# Reshaping a nanobody against a TonB C-terminal domain protein

The surface that the nanobody covers in this study is built from helices, β-strands and adjoining loops, and it presents a mixture of aromatic, aliphatic and charged side chains. It belongs to a TonB C-terminal domain-containing protein from Avrilella dinanensis.

Target sequence: MRMIFAFLLLILSTDVSAQQDSVYVQTEVIVPETVTDSVDVPIRTNARFDKGLRAFRNYIAENFNFHNVNIEELNLDPQQAYYTVYLLFDIDENGNPQNFKPVNSTKENSVYKEAVRVVKSSRWVPATQNGKPISQTFSVPVSVYVEDLLGK

Starting nanobody: EVQLVESGGGLVEAGGSLRLSCVASGLTFSRYAMAWFRQVPGQEREFVSHITRKRGSTYYADSVKGRFTISRDNAKNAMYLQMNELKPDDTAVYYCAADVSSIAFWNSPESFDFWGQGTQVTVSS

Folding the sequences together gives this model.
Amino acid sequence: MRMIFAFLLLILSTDVSAQQDSVYVQTEVIVPETVTDSVDVPIRTNARFDKGLRAFRNYIAENFNFHNVNIEELNLDPQQAYYTVYLLFDIDENGNPQNFKPVNSTKENSVYKEAVRVVKSSRWVPATQNGKPISQTFSVPVSVYVEDLLGK
Amino acid sequence: EVQLVESGGGLVEAGGSLRLSCVASGLTFSRYAMAWFRQVPGQEREFVSHITRKRGSTYYADSVKGRFTISRDNAKNAMYLQMNELKPDDTAVYYCAADVSSIAFWNSPESFDFWGQGTQVTVSS
């Protein structure tokens, strides 16, 4: 399943807590298998972080600076496993993240702002349609363990 | 070097119980969030359960909630999965996995740095 398409479709088609259990972002080119009596289907590739989703998660983890987080504004529940912010953003035709917005009731707090700062500095391979770069929108959850926020 | 070794798998009748263990060496267990995943041949690894490293907060896939219980014993460098009310659909290879990062891509195999070799669970109908 294409993570970028599936992630985008999941966000657009659902308002749902299913995101809590299994958020999966995938990039993949959908290529028509054969051409017989049908109209040609456009070849589209998704934007992707180079080397994939694990590399993107590691990029976020390596660059996320807990000193930029003001834990007092978060009203953390110590029993909660994760604090999650949801970023909506575009990857433009040049592979640059743009137009960040919070989604899924995400507050624009210091965790959100730090996640945006980190993702904004990343470079992506842009999406294409029939070989031409196009802009593509993502919604990405960034989860931080509550116990790590509190243990500082 | 880090090693995770699962045990406790086997053949069990539907409705029965098994307890899986994951024992770690080459790491300090308390520094790792731990998870169980399972895999049927030809399918992707499926999330089963997660336990956080410090407070031991737990999380379960909907398909196992109420039937499975994850726990950890940091003094023994061990994690456990108590599986009750087993169903044929629970038949799979069960893997333990470990993650040190403070950033999670929740319930994804890509969030986990270290994996065991797996233990087979077979539930007969």
């Amino acid at each position: 399943m294409r993570m970028i398409f599936a992630f985008l479709l999941l966000i657009l088609s659902t308002d749902v807590s299913a995101q809590q259990d299994s958020v999966y972002v995938q990039t993949e080119v959908i290529v028509p298998e054969t051409v017989t009596d049908s109209v040609d289907v456009p070849i589209r590739t998704n934007a992707r972080f180079d080397k994939g989703l694990r590399a993107f998660r590691n990029y976020i983890a390596e660059n996320f600076n807990f000193h930029n987080v003001n834990i007092e504004e978060l009203n953390l529940d110590p029993q909660q496993a994760y604090y999650t912010v949801y970023l909506l953003f575009d990857i433009d035709e040049n592979g640059n993240p743009q137009n960040f917005k919070p989604v899924n009731s995400t507050k624009e707090n210091s965790v959100y702002k730090e996640a945006v700062r980190v993702v904004k500095s990343s470079r992506w391979v842009p999406a294409t349609q029939n070989g031409k770069p196009i802009s593509q929108t993502f919604s990405v959850p960034v989860s931080v363990y509550v116990e790590d926020l509190l243990g500082k | 070097e880090v090693q995770l070794v699962e045990s406790g798998g086997g053949l069990v009748e539907a409705g029965g119980s098994l307890r899986l263990s994951c024992v770690a060496s080459g790491l300090t267990f308390s520094r790792y969030a731990m998870a169980w995943f399972r895999q049927v041949p030809g399918q992707e690894r499926e999330f089963v359960s997660h336990i956080t490293r410090k407070r031991g907060s737990t999380y379960y896939a909907d398909s196992v909630k109420g039937r499975f219980t994850i726990s950890r014993d940091n003094a023994k460098n061990a994690m456990y999965l108590q599986m009750n009310e087993l169903k044929p659909d629970d038949t799979a290879v069960y893997y333990c996995a470990a993650d040190v990062s403070s950033i999670a891509f929740w319930n994804s195999p890509e969030s986990f740095d270290f994996w065991g070799q797996g233990t087979q669970v077979t539930v007969s109908s």

All structures and binding effects described here are computed predictions, and however plausible, none has been measured. Each round makes one or more substitutions in the incumbent, the best design so far, and compares the result with it. Residues are numbered sequentially along each chain, without an antibody numbering scheme.

## Round 1: I103S/S111Y

Two positions in the binder's CDR3 loop change together: hydrophobic Ile103 becomes a small, polar serine, and Ser111 becomes a bulky tyrosine. The starting design cannot be placed reliably on the target, so neither original residue has known partners.

The pair is expected to hurt binding and is dropped. The variant's placement is also uncertain, which leaves no contacts to explain the result.

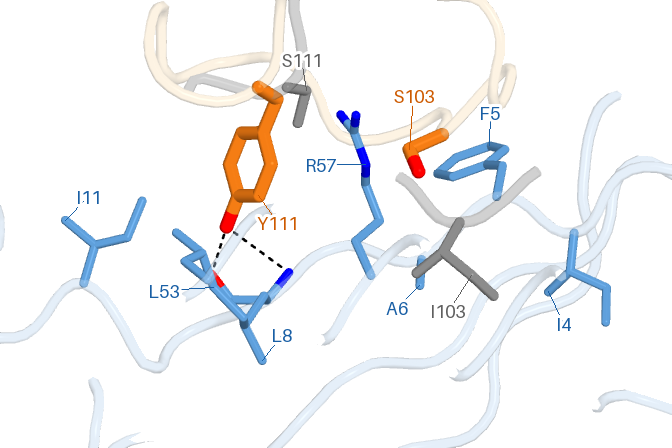
I103S/S111Y near target Phe5, Leu8, Leu53 and Arg57, with the old binder laid onto the new pose, old side chains in gray, new ones in orange and target residues in blue. Here and below, any dashes link polar atoms that lie close in one sampled model; the description keeps to bonds found in a majority of the models.

## Round 2: H50Y/F105I

Binder His50 in CDR2 becomes tyrosine, while Phe105 in CDR3 trades its aromatic ring for the branched chain of isoleucine. What either residue touches beforehand is unresolved.

This combination is computed to be unfavorable, and the starting design stays. No dependable binding mode emerges, and the effects of the two substitutions cannot be separated.

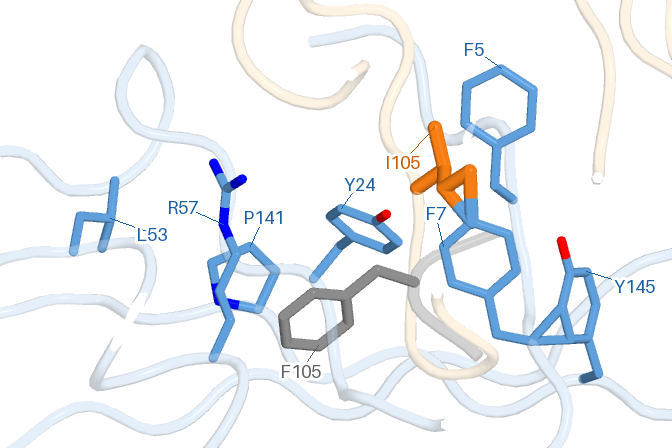
F105I, with target residues including Tyr24, Leu53, Arg57 and Pro141.

## Round 3: D113Y

Tyrosine replaces binder Asp113, exchanging a negative charge near the end of CDR3 for a neutral ring. The aspartate has no assignable contacts in the incumbent.

The substitution is expected to hurt and is set aside. The charge may be useful, but without a trustworthy model of the complex this is only a guess.

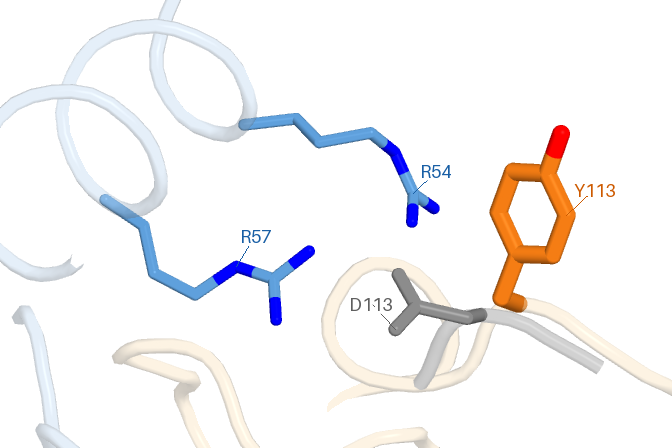
D113Y, with target Arg54 and Arg57.

## Round 4: R55S/A104E

Binder Arg55 in CDR2 shrinks to serine, and Ala104 in CDR3 becomes glutamate. Both changes make the nanobody more negative, at positions whose partners are undefined.

Together they are computed to be unfavorable, so neither is kept. The complex remains too uncertain to show whether charge, shape or something else is responsible.

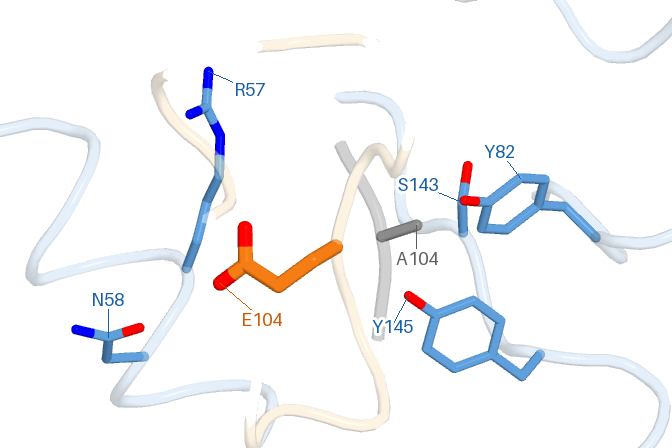
A104E, with target Arg57, Asn58, Tyr82, Ser143 and Tyr145.

## Round 5: F105D

Binder Phe105, which has no established place on the target, gives way to a short, charged aspartate.

The exchange is expected to hurt, leaving the incumbent unchanged. No reliable contacts appear. One reasonable inference is that this position needs a hydrophobic side chain, since a carboxylate is costly to bury without a partner.

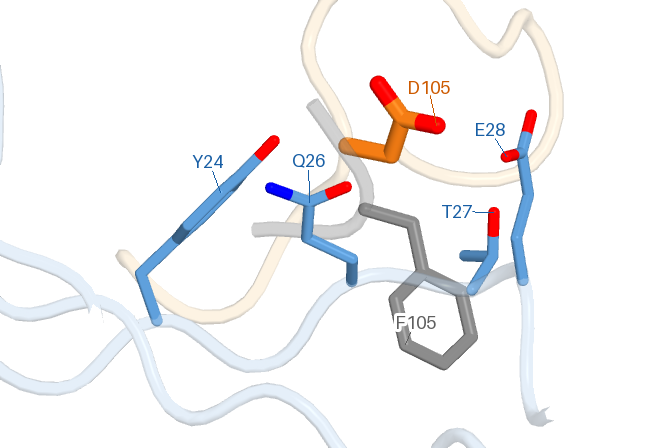
F105D, with the old binder laid onto the new pose beside target Tyr24, Gln26, Thr27 and Glu28.

## Round 6: I103S

The serine substitution from round 1 now appears alone, with the contacts of binder Ile103 still unknown.

It is computed to be unfavorable and is discarded. Although the structure is again uncertain, this comparison shows that replacing the isoleucine carries a cost even without S111Y, perhaps because its nonpolar bulk is needed.

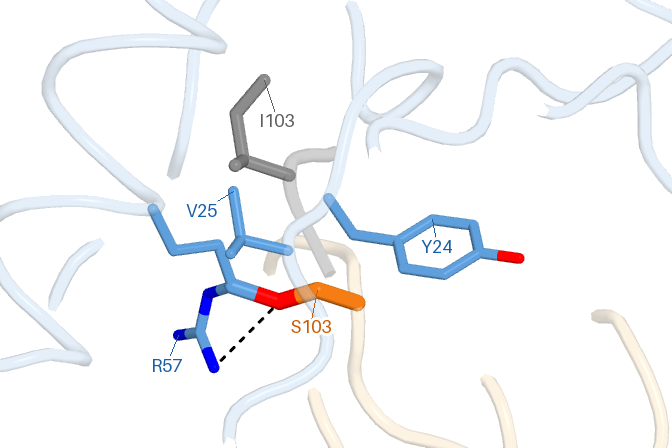
I103S, with the old binder laid onto the new pose beside target Tyr24, Val25 and Arg57.

## Round 7: A104F

Binder Ala104, whose surroundings are likewise undefined, gains a phenyl ring. It lies in CDR3 between Ile103 and Phe105.

This substitution is expected to help greatly, and the variant becomes the incumbent. The nanobody now has a credible position on the target. Phe104 rests against target Tyr82, Ser143 and Tyr145, and its backbone hydrogen-bonds to the backbone of Ser143.

The ring probably anchors the loop on an aromatic patch that alanine is too small to cover, holding the main chain where it can pair with the target strand. The glutamate of round 4 would suit such a patch poorly, although it was not tested alone.

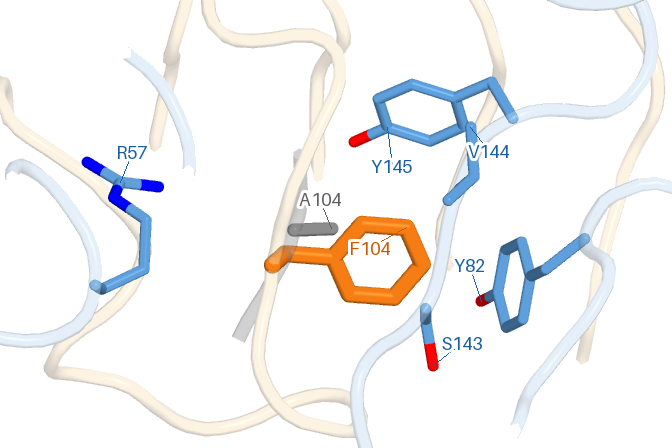
A104F, with target Arg57, Tyr82, Ser143, Val144 and Tyr145.

## Round 8: T52I

In CDR2, binder Thr52 lies against target Tyr145 and Glu147 and hydrogen-bonds to the latter. Isoleucine keeps its branched shape but replaces the hydroxyl with a larger nonpolar group.

The change is computed to be strongly unfavorable, so threonine stays. Ile52 touches target Ala81 and Tyr145, but the bond to Glu147 is gone and the nanobody shifts. Binder His50 loses its hold on Tyr145. Binder Arg53 gives up a backbone hydrogen bond to Glu147, while gaining a salt bridge to it and packing with Tyr145. The hydroxyl seems to help position CDR2 in a way that these new contacts cannot replace.

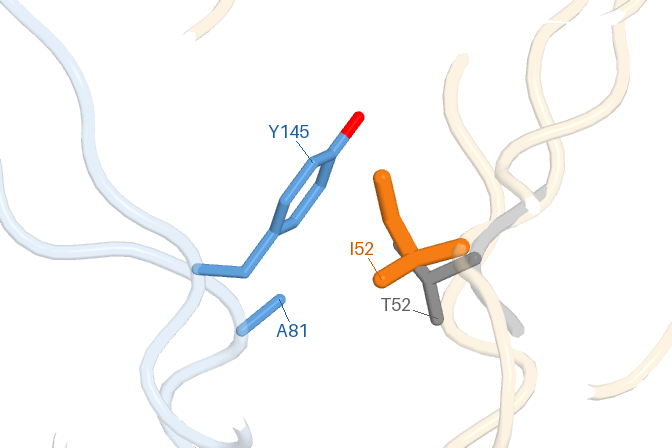
T52I, with the old binder laid onto the new pose beside target Ala81 and Tyr145.

## Round 9: S102K/W106G

Binder Ser102 contacts target Phe66 and Asp148, hydrogen-bonds to Asp148 and pairs backbone to backbone with Tyr145. Binder Trp106 leans on target Val16 and Pro141. These CDR3 residues become lysine and glycine, respectively.

The pair is computed to be favorable, and both substitutions are carried forward. Lys102 still lies against Phe66 and Asp148, though without the serine's hydrogen bonds. Gly106 makes a backbone hydrogen bond to target Ser143, and binder Ser101 now meets target Arg57. Binder Thr52 loses its packing on Glu147, and Ile103 its backbone bond to Arg57.

Glycine may let the loop settle closer to the strand, and lysine may suit the acidic surroundings of Asp148. Neither can be credited alone.

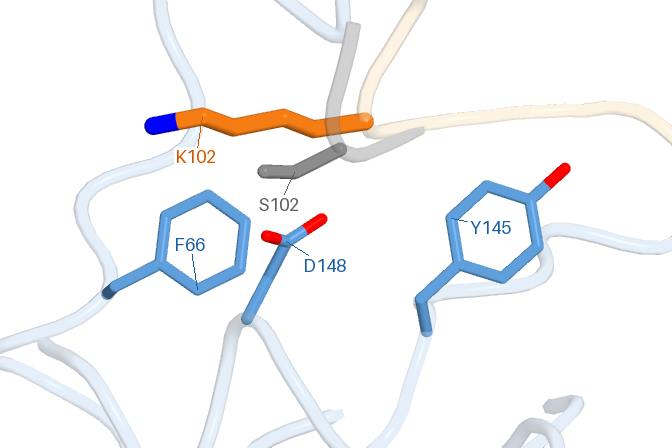
S102K, with target Phe66, Tyr145 and Asp148.

## Round 10: D99S

Binder Asp99, near the start of CDR3, forms a salt bridge with target Arg57. Serine removes the charge and shortens the side chain.

The substitution is expected to help and joins the incumbent. Ser99 only grazes Arg57, but binder Glu110 gains a backbone hydrogen bond to that arginine, and Phe104 extends its packing to target Val144. Releasing the salt bridge may allow the arginine and the loop to fit together better, which is a reason to judge any contact alongside its neighbors.

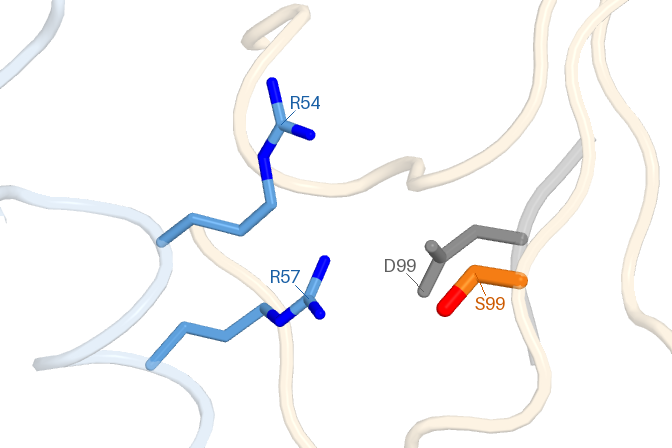
D99S, with target Arg54 and Arg57.

## Round 11: T52L

Leucine replaces binder Thr52, which in this incumbent touches target Ala81, Tyr145 and Glu147 and retains its hydrogen bond to Glu147.

This is expected to hurt badly, and the variant is rejected. Leu52 reaches target Ala81, Tyr82 and Tyr145, and as the nanobody moves, its Ile103 picks up Arg57 and Val142. However, binder Arg53 loses its backbone bond to Glu147, Lys54 its salt bridge with Asp148, and Arg55 its packing against Glu147.

Both isoleucine and leucine thus disturb neighboring CDR2 contacts. Position 52 appears to need threonine's hydroxyl, its compact size, or both.

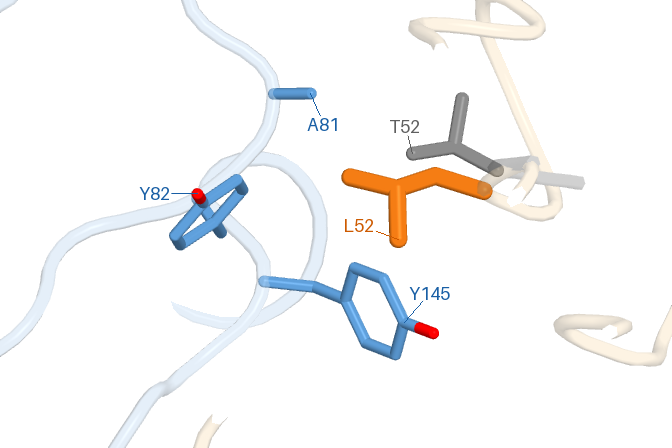
T52L, with the old binder laid onto the new pose beside target Ala81, Tyr82 and Tyr145.

## Round 12: G56A

Binder Gly56 in CDR2 makes only glancing contact with target Glu147. Alanine adds a methyl group.

The effect is computed to be about neutral, and the incumbent keeps glycine. Ala56 is similarly peripheral to Glu147, suggesting that the methyl finds little to grip or obstruct.

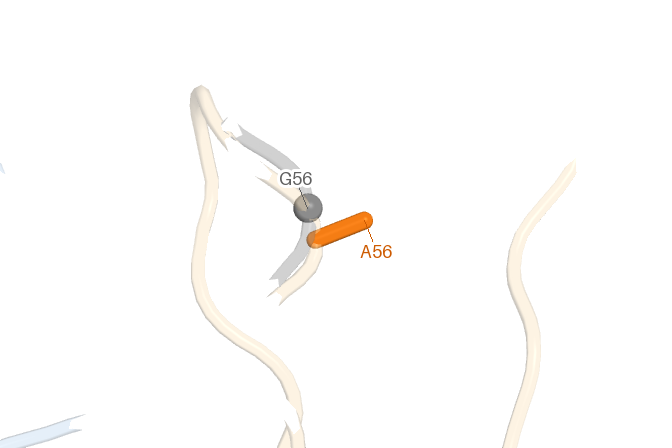
G56A, with no target residue near enough to be drawn.

## Round 13: S111F

Binder Ser111 in CDR3 engages target Arg57 through a backbone hydrogen bond. Phenylalanine puts a large hydrophobic ring at this position.

The result is computed to be highly unfavorable, and serine is retained. Phe111 preserves the backbone bond and packs against target Val23, Leu53, Arg54 and Arg57, while binder Ile103 gains Val142. Yet Phe104 loses contact with target Val144, and the hydrogen bonds from binder Gly106 to Ser143 and Asn107 to Tyr82 disappear. The extra packing, mostly on the helix, probably comes at the expense of a more valuable fit along the strands.

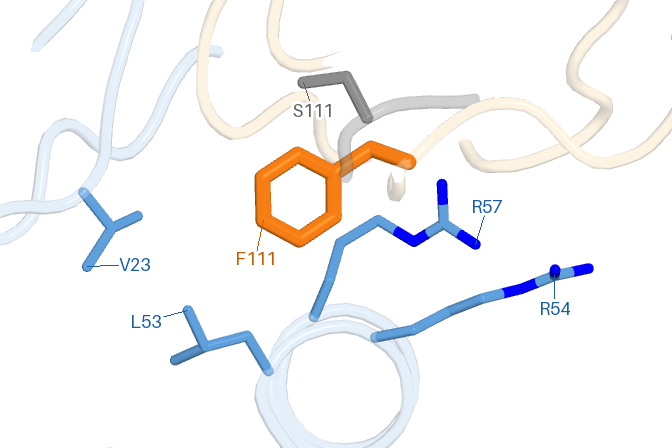
S111F, with target Val23, Leu53, Arg54 and Arg57.

## Round 14: F105L

Binder Phe105 sits among target Phe56, Arg57, Ile60 and Val140. Leucine is smaller and lacks the ring, but remains hydrophobic.

Predicted binding is essentially unchanged, so the incumbent stands. Leu105 contacts target Val23, Leu53 and Arg57. Binder Ser99 gains a hydrogen bond to Arg57 as Glu110 loses its own, and Phe104 no longer meets target Val144. Taken with the aspartate of round 5, this suggests that nonpolar character matters more here than aromaticity.

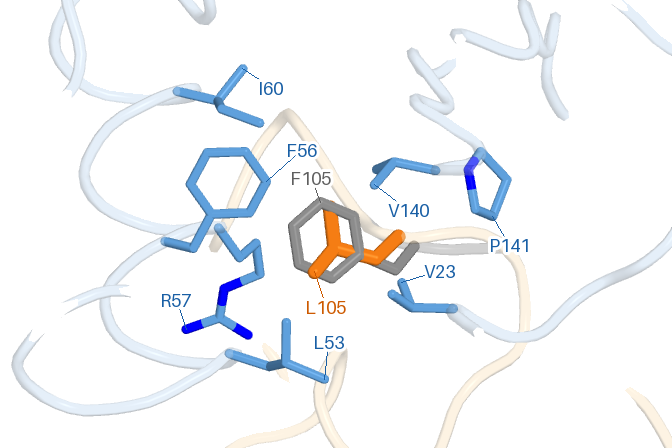
F105L, with target Val23, Leu53, Phe56, Arg57, Ile60, Val140 and Pro141.

## Round 15: K102W/S108D

Binder Lys102, which lies against target Phe66 and Asp148, becomes tryptophan. Ser108, a CDR3 residue with no persistent target contact, becomes aspartate.

Together they are expected to hurt, and neither is adopted. Trp102 spreads across target Ala61, Phe64, Phe66, Val144 and Asp148, while Asp108 merely brushes Ser22 and Leu53. Binder Ile103 exchanges Phe64 for Arg57, and Gly106 gains a backbone bond with Pro141. The links from binder Phe104 to Val144 and Glu110 to Arg57 are lost.

Tryptophan may compete with Ile103 for the same hydrophobic surface, although the added negative charge could also contribute.

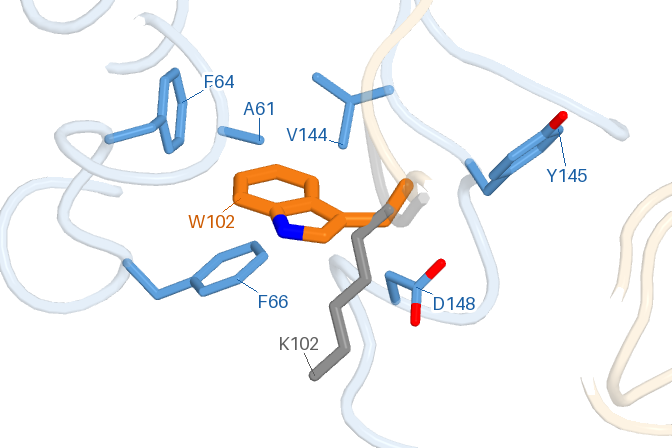
K102W, with target Ala61, Phe64, Phe66, Val144, Tyr145 and Asp148.

## Round 16: I103F/F104Y

Binder Ile103 nestles among target Ile60, Ala61, Phe64 and Val144. Its neighbor Phe104 covers target Tyr82, Ser143, Val144 and Tyr145 and pairs with the Ser143 backbone. The substitutions enlarge the first side chain and add a hydroxyl to the second.

The pair is computed to be markedly unfavorable, and the incumbent holds. Phe103 reaches Phe66 and Val142 but leaves Ile60, while Tyr104 keeps the backbone bond and loses packing on Ser143 and Val144. The nanobody shifts, gaining backbone bonds from its Lys102 to Tyr145 and Phe112 to Arg54. Meanwhile, binder Ala33 and His50 stop packing against Tyr145, and His50 also leaves Tyr82.

Added bulk in a closely fitted region is a likely cause, but the share of each substitution is unknown.

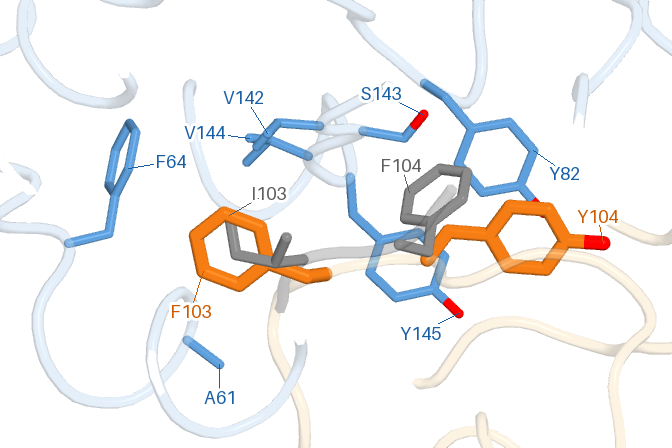
I103F/F104Y, with target Ala61, Phe64, Tyr82, Val142, Ser143, Val144 and Tyr145.

## The final design and what this target wants

The best design overall is the incumbent from round 10, carrying D99S/S102K/A104F/W106G. Relative to the start, this set is expected to help binding greatly, and its interface is modelled with confidence.

Final sequence: EVQLVESGGGLVEAGGSLRLSCVASGLTFSRYAMAWFRQVPGQEREFVSHITRKRGSTYYADSVKGRFTISRDNAKNAMYLQMNELKPDDTAVYYCAASVSKIFFGNSPESFDFWGQGTQVTVSS

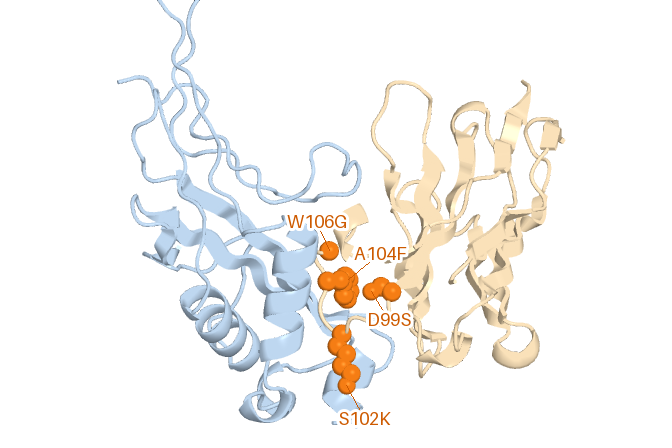
The whole final complex, with the target in pale blue, the binder in pale orange and the side chains that differ from the start as orange spheres.

The predictions favor a hydrophobic stretch of CDR3 that spans the target's helix and strands. The clearest preference is for phenylalanine at binder position 104, against target Tyr82 and Tyr145, with its backbone paired to Ser143. Beside it, isoleucine suits position 103, and either phenylalanine or leucine serves at 105. Lys102 and Gly106 are favored as a pair.

In CDR2, the models favor a compact, hydrogen-bonding threonine at position 52. Around it, binder His50 meets the target's tyrosines, and Arg53, Lys54 and Arg55 engage the acidic patch of Glu147 and Asp148. Target Arg57 is held by backbone hydrogen bonds from binder Glu110 and Ser111 and a salt bridge from Asp113, with serine preferred to aspartate at position 99.

The predictions argue against larger aliphatic residues at binder position 52, serine at 103, aspartate at 105, phenylalanine at 111 and tyrosine at 113. Extra bulk at 102 through 104, beyond that of the final design, also calls for caution, though it was tested only in paired substitutions. On this surface, new packing is unlikely to improve predicted binding if it loosens the fit along the strands or pulls CDR2 out of place.